# Editing a minibinder against a Hymenobacter protein

The surface this binder covers is a stretch of β-strands bearing aromatic and other nonpolar side chains, bordered by acidic loops. It belongs to a dinitrogenase iron-molybdenum cofactor biosynthesis domain-containing protein from Hymenobacter.

Target: MQALILVTGQSNLLSRFRTILQIRFSTATIAEYGNPGEFVVQFSGHHQLFVEYYGQNLADWDDDEVAFIKSALPTAQHVYSLGYRGIEFAKQAIISLANSVEMIVDNDCGTLLTGADFVRKVLAEPNWYWFDDL

Starting binder, 77 residues: KERKYQFVPLYIKLDEEIPVNVTIEVDGQVVKEVTVARKNFYVLFRFRIGAKTLRIAIKDENGNIKIVDAPLSKFPQ

Backbone model:
């Protein structure tokens, strides 16, 4: 299973992310799991979204990537993950989340962009299957 | 850029609905710790591509511990 890594300026966004995704996926079941406030969106079949908070550690990015992240988010950097089974559900989710919350998005396939630029790319390239970038 | 992480949703089934603490270690380092009071539940963990070993420890309120050791090669890389 793969994830989008979301970097934001705020530590307390799990409930806001849940509200946004509940509105976007109104027929899906949303349940808490893991640590308090972490949740799963369950679709039909084997399709899921998992939302987690990872704290403030940026050690997984290289120096140039950290500089990019900090230039966009200079005050604080808080790491979330959007785990997905179903790339099209991840695309739909990130459009709603990044339109509502300022962020940096890392698809863990070589693309690291602002939320606005990531959404622009998703909309401009509806057939983008980012695993082909590997 | 190469992919950095693999994410694994573990589905844990207990014989009874009891509070448990679940600890997941990758290469000897704790990557996830949760406390859950459900019979069947997910625990999501991640590991860097190239990691070797997995330990799952499940501890109940009475101090009983179940440990599962496995190679991470059993999961898709």
């Amino acid at each position: 299973m793969q994830a989008l890594i979301l970097v934001t300026g705020q530590s307390n966004l799990l409930s806001r992310f849940r509200t946004i995704l509940q509105i976007r996926f109104s027929t899906a079941t949303i349940a808490e799991y893991g640590n308090p406030g972490e949740f799963v969106v369950q679709f039909s079949g084997h399709h899921q979204l998992f939302v987690e908070y990872y704290g403030q550690n940026l050690a997984d990015w290289d120096d140039d990537e950290v500089a990019f992240i900090k230039s966009a988010l200079p005050t604080a950097q808080h790491v979330y993950s959007l785990g997905y089974r179903g790339i099209e559900f991840a695309k739909q989710a990130i459009i709603s989340l990044a339109n509502s919350v300022e962020m940096i998005v890392d698809n863990d396939c070589g693309t690291l962009l602002t939320g606005a630029d990531f959404v622009r790319k998703v909309l401009a390239e509806p057939n983008w299957y980012w695993f082909d970038d590997l | 850029k190469e992919r950095k992480y693999q994410f694994v949703p573990l589905y844990i089934k207990l014989d009874e609905e009891i509070p448990v603490n679940v600890t997941i270690e990758v290469d000897g380092q704790v990557v996830k710790e949760v406390t859950v009071a459900r019979k069947n539940f997910y625990v999501l963990f991640r590991f860097r591509i190239g990691a070797k070993t997995l330990r799952i420890a499940i501890k109940d309120e009475n101090g009983n511990i179940k440990i599962v050791d496995a190679p991470l090669s059993k999961f898709p890389q």

Every structure and outcome here is computed, and none is confirmed by experiment. Each variant is made from the current lead, initially the starting binder, and its edits carry forward only if it takes over. Edited residues are the binder's, and their contact partners are the target's.

## 1. Q6F/Y42H

Q: On strand 1, Q6 hydrogen-bonds to Q2. On strand 4, Y42 hydrogen-bonds to Q48 and rests against F50. How does Q6F/Y42H look for binding?

A: Poor; predicted binding deteriorates. No reliable pose emerges, so disrupted hydrogen bonding is only a possible reason.

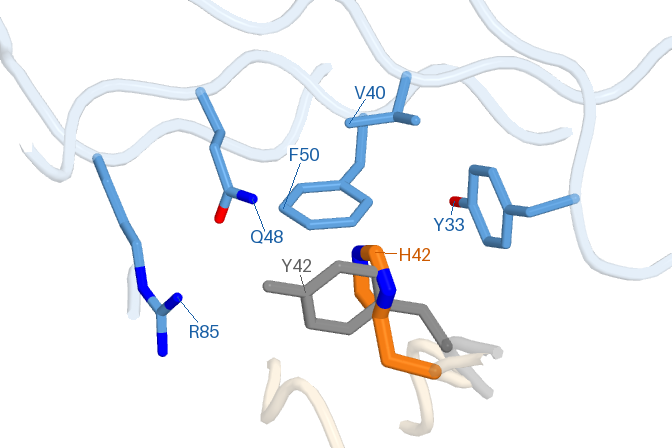
Y42H overlaid on the earlier pose, with the old side chain gray, the new orange, and target Q48 and F50 blue. Only one of the repeated predictions is pictured each time, with dashes for its possible hydrogen bonds; only those that persist from model to model count as bonds in the text.

## 2. R3E/Y5K/L44I

Q: Loop residue R3 touches Q2, D108 and L134, Y5 bonds to D60 and D108, and strand 4's L44 meets M1, Y33, F50 and E52. Suppose R3E/Y5K/L44I were introduced. What would happen?

A: Binding would probably weaken. The modelled placement is uncertain, but glutamate may be unwelcome beside acidic target D108.

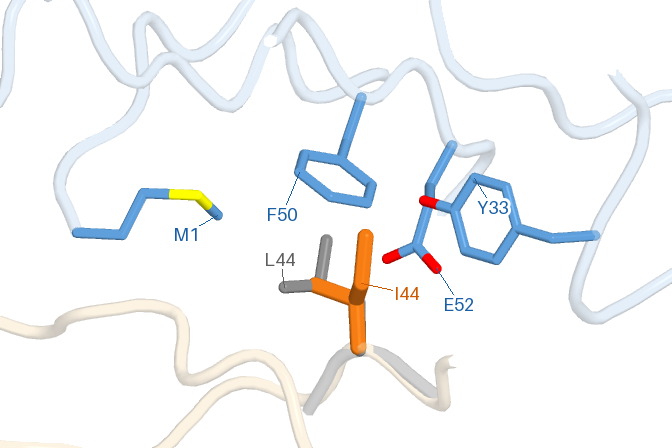
L44I overlaid on the earlier pose, near target M1, Y33, F50 and E52.

## 3. K1N/L44V

Q: Terminal K1 forms salt bridges with D62 and E65, while L44 lies against aromatic Y33 and F50. Is K1N/L44V predicted to improve on the current lead?

A: Yes, greatly, and it takes over. N1 touches G110 and hydrogen-bonds to D133's backbone, while V44 keeps Y33, F50 and E52 but releases M1. The relocated terminus, the smaller side chain or both may fit better.

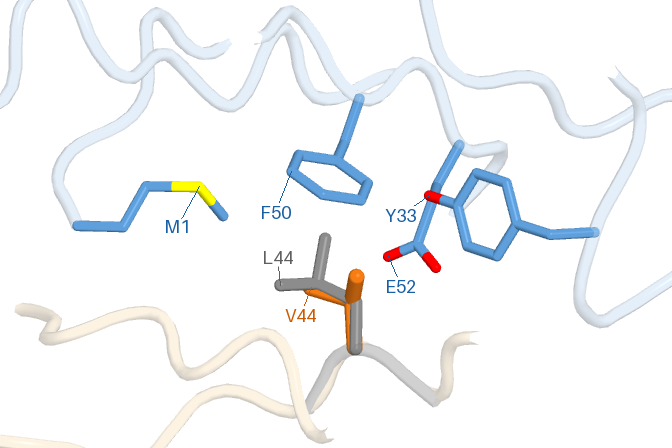
L44V beside target M1, Y33, F50 and E52.

## 4. Y5H/F41S

Q: Strand 1's Y5 hydrogen-bonds to D60, and strand 4's F41 has no lasting partner. Does Y5H/F41S weaken or strengthen the association?

A: Neither, by prediction. H5 trades the D60 hydrogen bond for an additional one to D108, perhaps an even exchange. S41 grazes Y33 and G34.

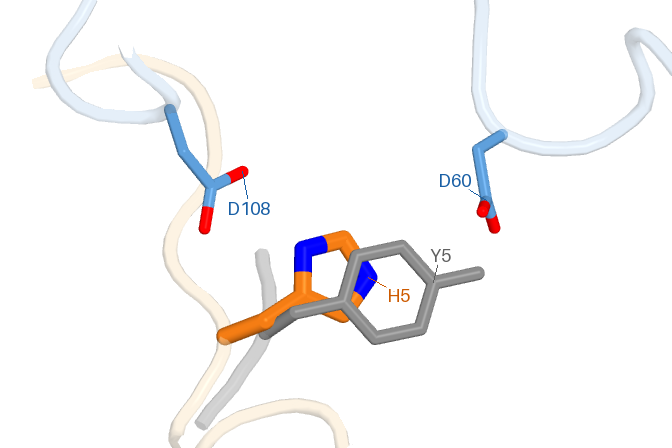
Y5H with target D60 and D108.

## 5. Q6S/V8T/P9A

Q: Along strand 1, Q6 bonds to Q2, V8 lacks a stable contact, and P9 meets M1, F50 and R85. How does Q6S/V8T/P9A look?

A: Very poor; computed binding falls sharply. S6 loses the bond, T8 only brushes M1, and A9 releases R85. The missing bond or added polarity at position 8 may be responsible.

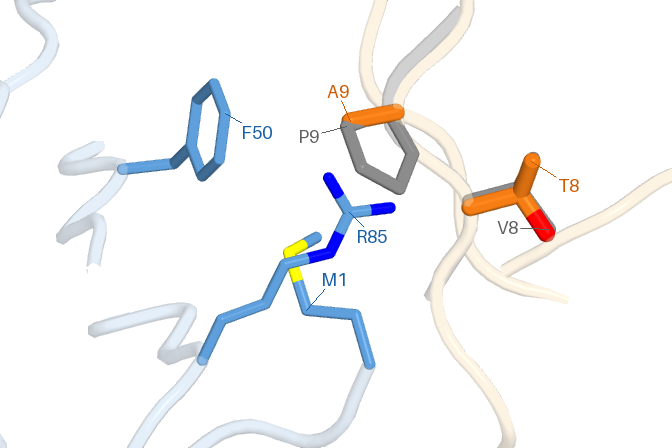
P9A and V8T near target M1, F50 and R85.

## 6. P9G/K32L

Q: P9 rests against F50, and strand 3's K32 pairs with E52. What would P9G/K32L do to binding?

A: It is expected to weaken greatly, with no dependable pose. Glycine may loosen the strand, and leucine cannot form a salt bridge.

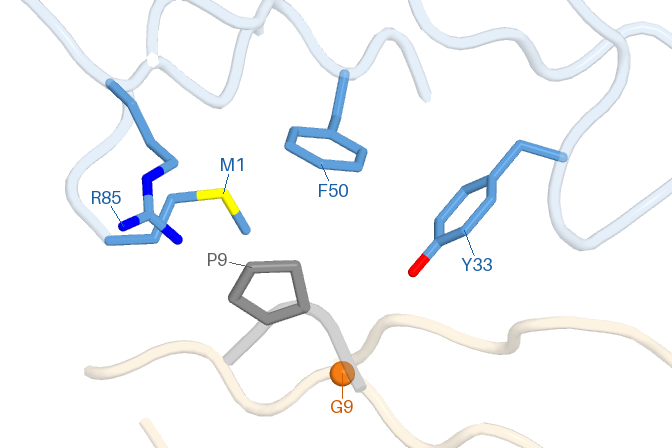
P9G near target M1, Y33, F50 and R85.

## 7. Y5H/F7T/P9A

Q: Between Y5, on D60, and P9, on F50, F7 spreads across M1, A3, I5, Y54 and S81. Is Y5H/F7T/P9A a predicted improvement?

A: No, roughly equal. T7 retains only M1, while H5 bonds to D60 and A9 keeps M1 and F50. A new salt bridge from binder K32 to E38 may help compensate.

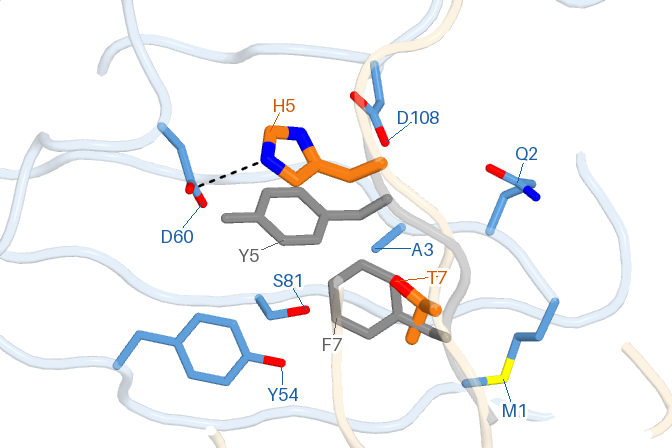
F7T and Y5H with target M1, A3, Y54 and D60.

## 8. R3Y/R48L

Q: R3 hydrogen-bonds to Q2, and strand 4's R48 pairs with D60. Does R3Y/R48L weaken or strengthen the association?

A: It weakens the modelled association. Y3 merely skims D108, and L48 finds no regular partner. Removing positive charges probably suits this acidic surface poorly.

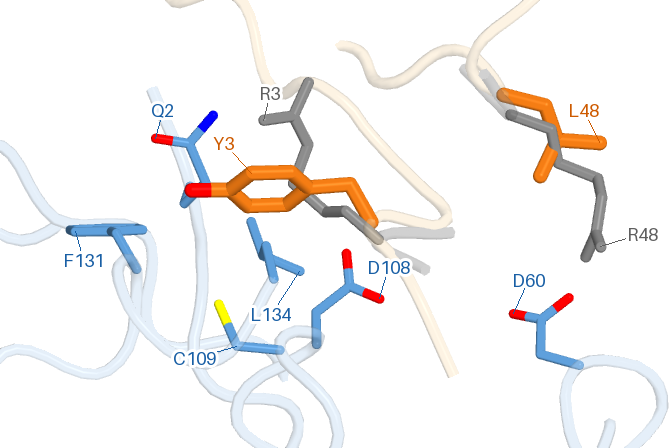
R3Y and R48L with target Q2, D60 and D108.

## 9. Y5H/E33I

Q: Y5 engages D60 and D108, while strand 3's E33 grazes N35. How does Y5H/E33I look?

A: Very poor; predicted binding drops steeply. H5 bonds to both aspartates, and I33's backbone bonds to N35. Binder P9 loses F50 and binder Y42 loses Y33, but the contacts hardly explain so large a drop.

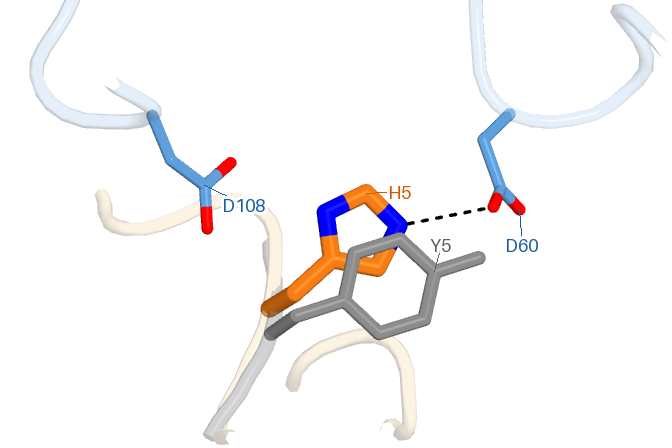
Y5H beside target D60 and D108.

## 10. E33N/R46T

Q: E33 brushes N35, while strand 4's R46 lies against Y54 and pairs with D60. Suppose E33N/R46T were introduced. What follows?

A: Binding is expected to weaken. N33 still brushes N35, but T46 scarcely reaches Y54, and binder Q6 loses its Q2 bond. The missing salt bridge is a plausible cause.

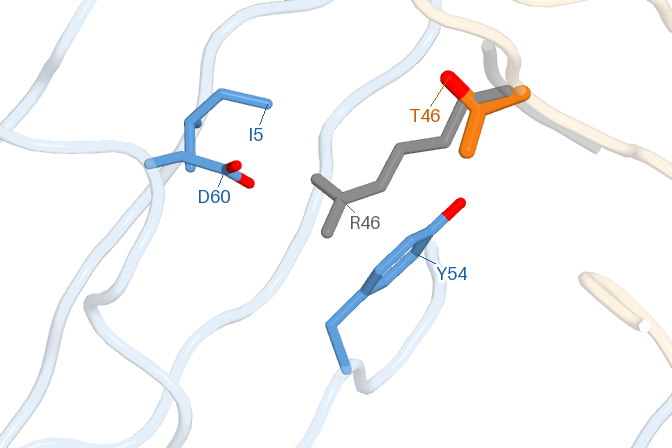
R46T near target I5, Y54 and D60.

## 11. R3P/P9A/Q77N

Q: R3 touches Q2, D108 and L134, P9 touches M1, F50 and R85, and terminal Q77 has no consistent contact. Is R3P/P9A/Q77N predicted to beat the current lead?

A: Yes, and it takes over. P3 nestles against Q2, C109 and F131, A9 keeps M1 and F50, and N77 stays unengaged. Binder K4 gains a backbone-to-backbone hydrogen bond with D108, suggesting that proline shapes the loop favorably.

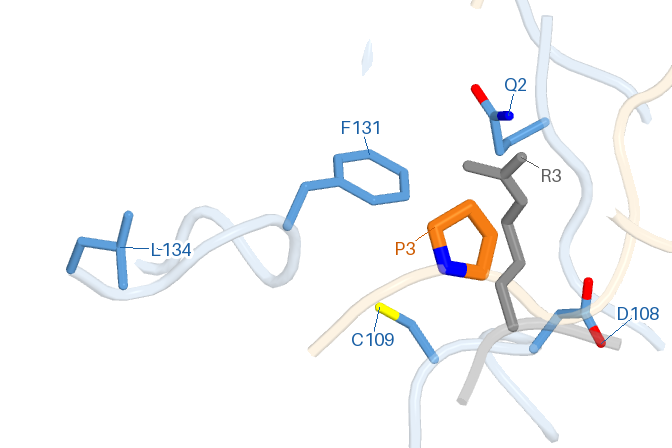
R3P with target Q2, D108, C109 and F131.

## 12. E2L/Q6F

Q: Loop residue E2 skims D108 and C109, and Q6 hydrogen-bonds to M1 and Q2. Does E2L/Q6F weaken or strengthen the association?

A: Neither, as computed. F6 gives up those bonds, while L2 gains nonpolar contact with L134, possibly offsetting the loss.

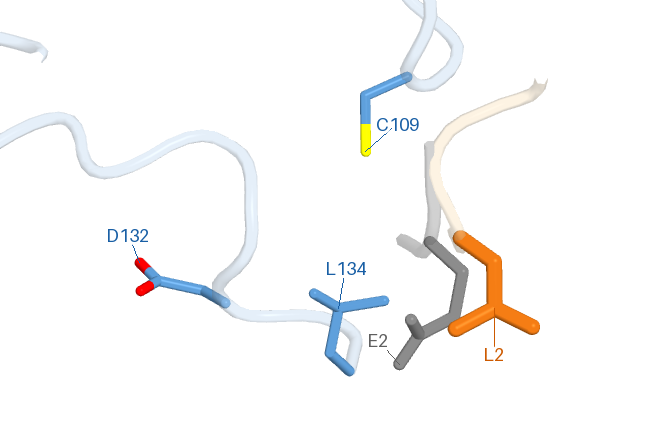
E2L near target C109, D132 and L134.

## 13. P3Y/E33D/R46E

Q: P3 meets Q2, C109 and F131, E33 grazes N35, and R46 pairs with D60. How does P3Y/E33D/R46E look?

A: Very poor; modelled binding deteriorates greatly. Y3 and D33 hold no partners, and binder K4 loses its backbone bonds to D108. E46 hydrogen-bonds to Y54 but probably repels D60.

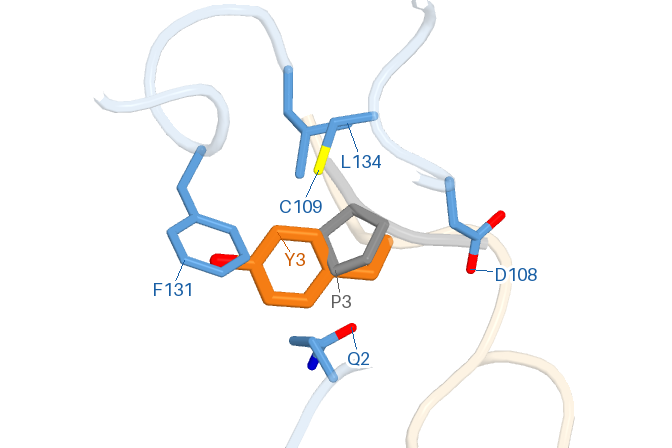
P3Y with target Q2, C109 and F131.

## 14. F7I/A9L/V34H

Q: F7 covers M1, Q2 and A3, A9 meets M1 and F50, and strand 3's V34 brushes N35. What would F7I/A9L/V34H do?

A: Binding is expected to weaken severely. No trustworthy pose shows why, though leucine may crowd position 9.

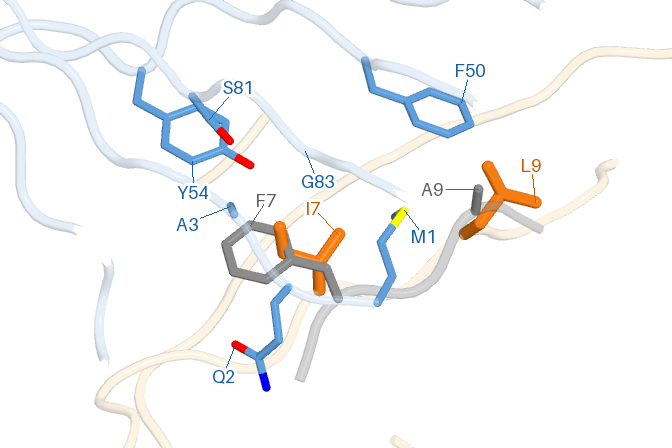
F7I and A9L near target M1, A3 and F50.

## 15. Y5H/F41S

Q: In the current lead, Y5 still bonds to D60 and D108, and F41 remains unengaged. Is Y5H/F41S a predicted improvement here?

A: Yes, and it becomes the current lead. H5 leaves D60 for closer engagement with D108, S41 grazes Y33 and G34, and binder R38 gains a salt bridge to E32. The same pair is neutral in variant 4, so its value appears to depend on the background R3P/P9A/Q77N provides.

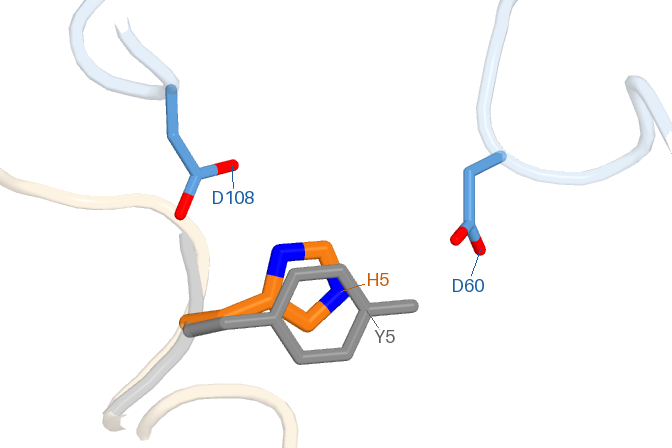
Y5H alongside target D60 and D108.

## 16. V8T/T35N

Q: V8 lightly touches M1, and strand 3's T35 skims G34. Does V8T/T35N weaken or strengthen the association?

A: It greatly weakens the predicted association and leaves the pose unresolved. Such faint contacts cannot explain this; the edits may disturb the binder's own strands.

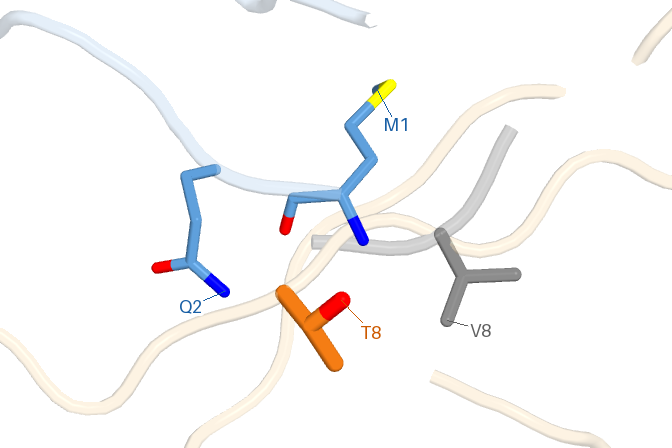
V8T overlaid on the earlier pose, near target M1 and Q2.

## 17. F7T/V36T

Q: F7 covers M1, Q2, A3 and I5, while strand 3's V36 lacks a partner. How does F7T/V36T look?

A: Poor; computed binding declines. T7 keeps the backbone bond to M1 but touches nothing else, and T36 grazes G34. Lost ring contact may matter, although variant 7 tolerates F7T in different company.

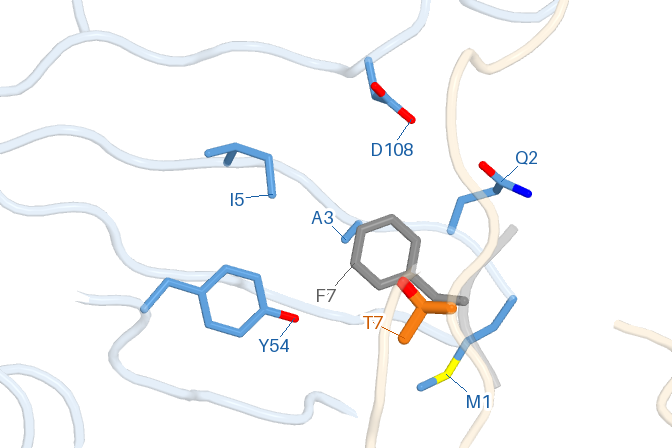
F7T with target M1, Q2, A3 and I5.

## 18. Y42W/V44Q

Q: Y42 meets Y33, V40 and F50 and bonds to Q48, while V44 meets Y33, F50 and E52. Suppose Y42W/V44Q were introduced. What would happen?

A: Binding is predicted to weaken. W42 loses V40 and Q48, and Q44 touches M1 and E52 but leaves both rings. Tryptophan lacks the hydroxyl, and glutamine is probably too polar here.

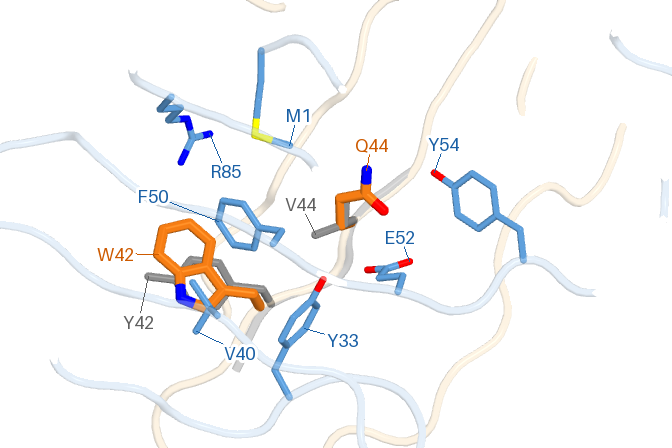
Y42W and V44Q with target Y33, V40, F50 and E52.

## 19. A9E/Y42V/V44I

Q: A9, Y42 and V44 all lean on F50. Is A9E/Y42V/V44I a predicted improvement?

A: No, a large step backward, with no convincing pose. A charge beside nonpolar residues, a missing ring and extra bulk at position 44 could each contribute.

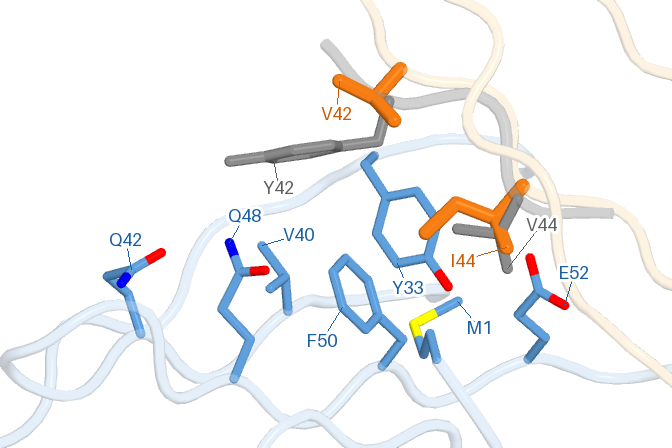
V44I and Y42V overlaid on the earlier pose, near target Y33, Q48 and F50.

## What this target wants

The best design carries K1N/R3P/Y5H/P9A/F41S/L44V/Q77N. Its interface is confidently modelled, and its predicted binding is far better than the starting binder's.

Final sequence: NEPKHQFVALYIKLDEEIPVNVTIEVDGQVVKEVTVARKNSYVVFRFRIGAKTLRIAIKDENGNIKIVDAPLSKFPN

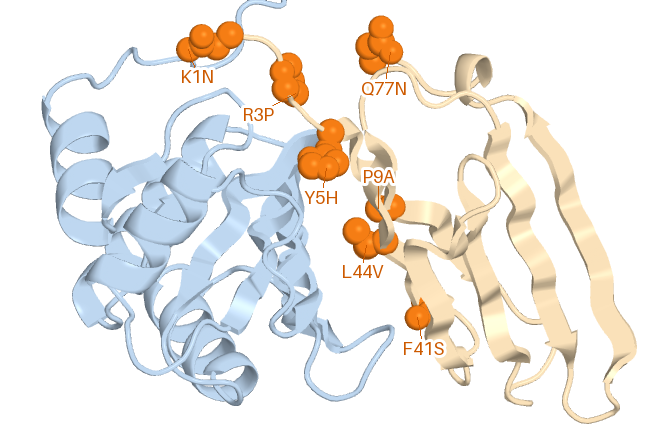
The final complex, with the target pale blue, the binder pale orange and the changed side chains as orange spheres.

Because the edits come in groups, preferences at single positions are inferences. Around target Y33 and F50, the predictions favor tyrosine at binder position 42, compact valine at 44, and alanine or proline at 9. Binder F7 pairs its backbone with target M1 and adds nonpolar contact, though the need for its ring varies with context.

Along the target's loops, they favor binder N1 near D132, rigid P3 against C109 and F131, and K4 and H5 hydrogen-bonded to D108, with H5 accompanied by binder S41. They also favor positive side chains facing the target's acids: binder K4 at E65, K32 at E52, R38 at E32, and R46 and R48 at D60.

The predictions argue against removing the charges at binder positions 32, 46 or 48, replacing Y42, or placing isoleucine or glutamine at 44. Every variant with threonine at 8, or with glycine, leucine or glutamate at 9, is predicted to bind far more weakly.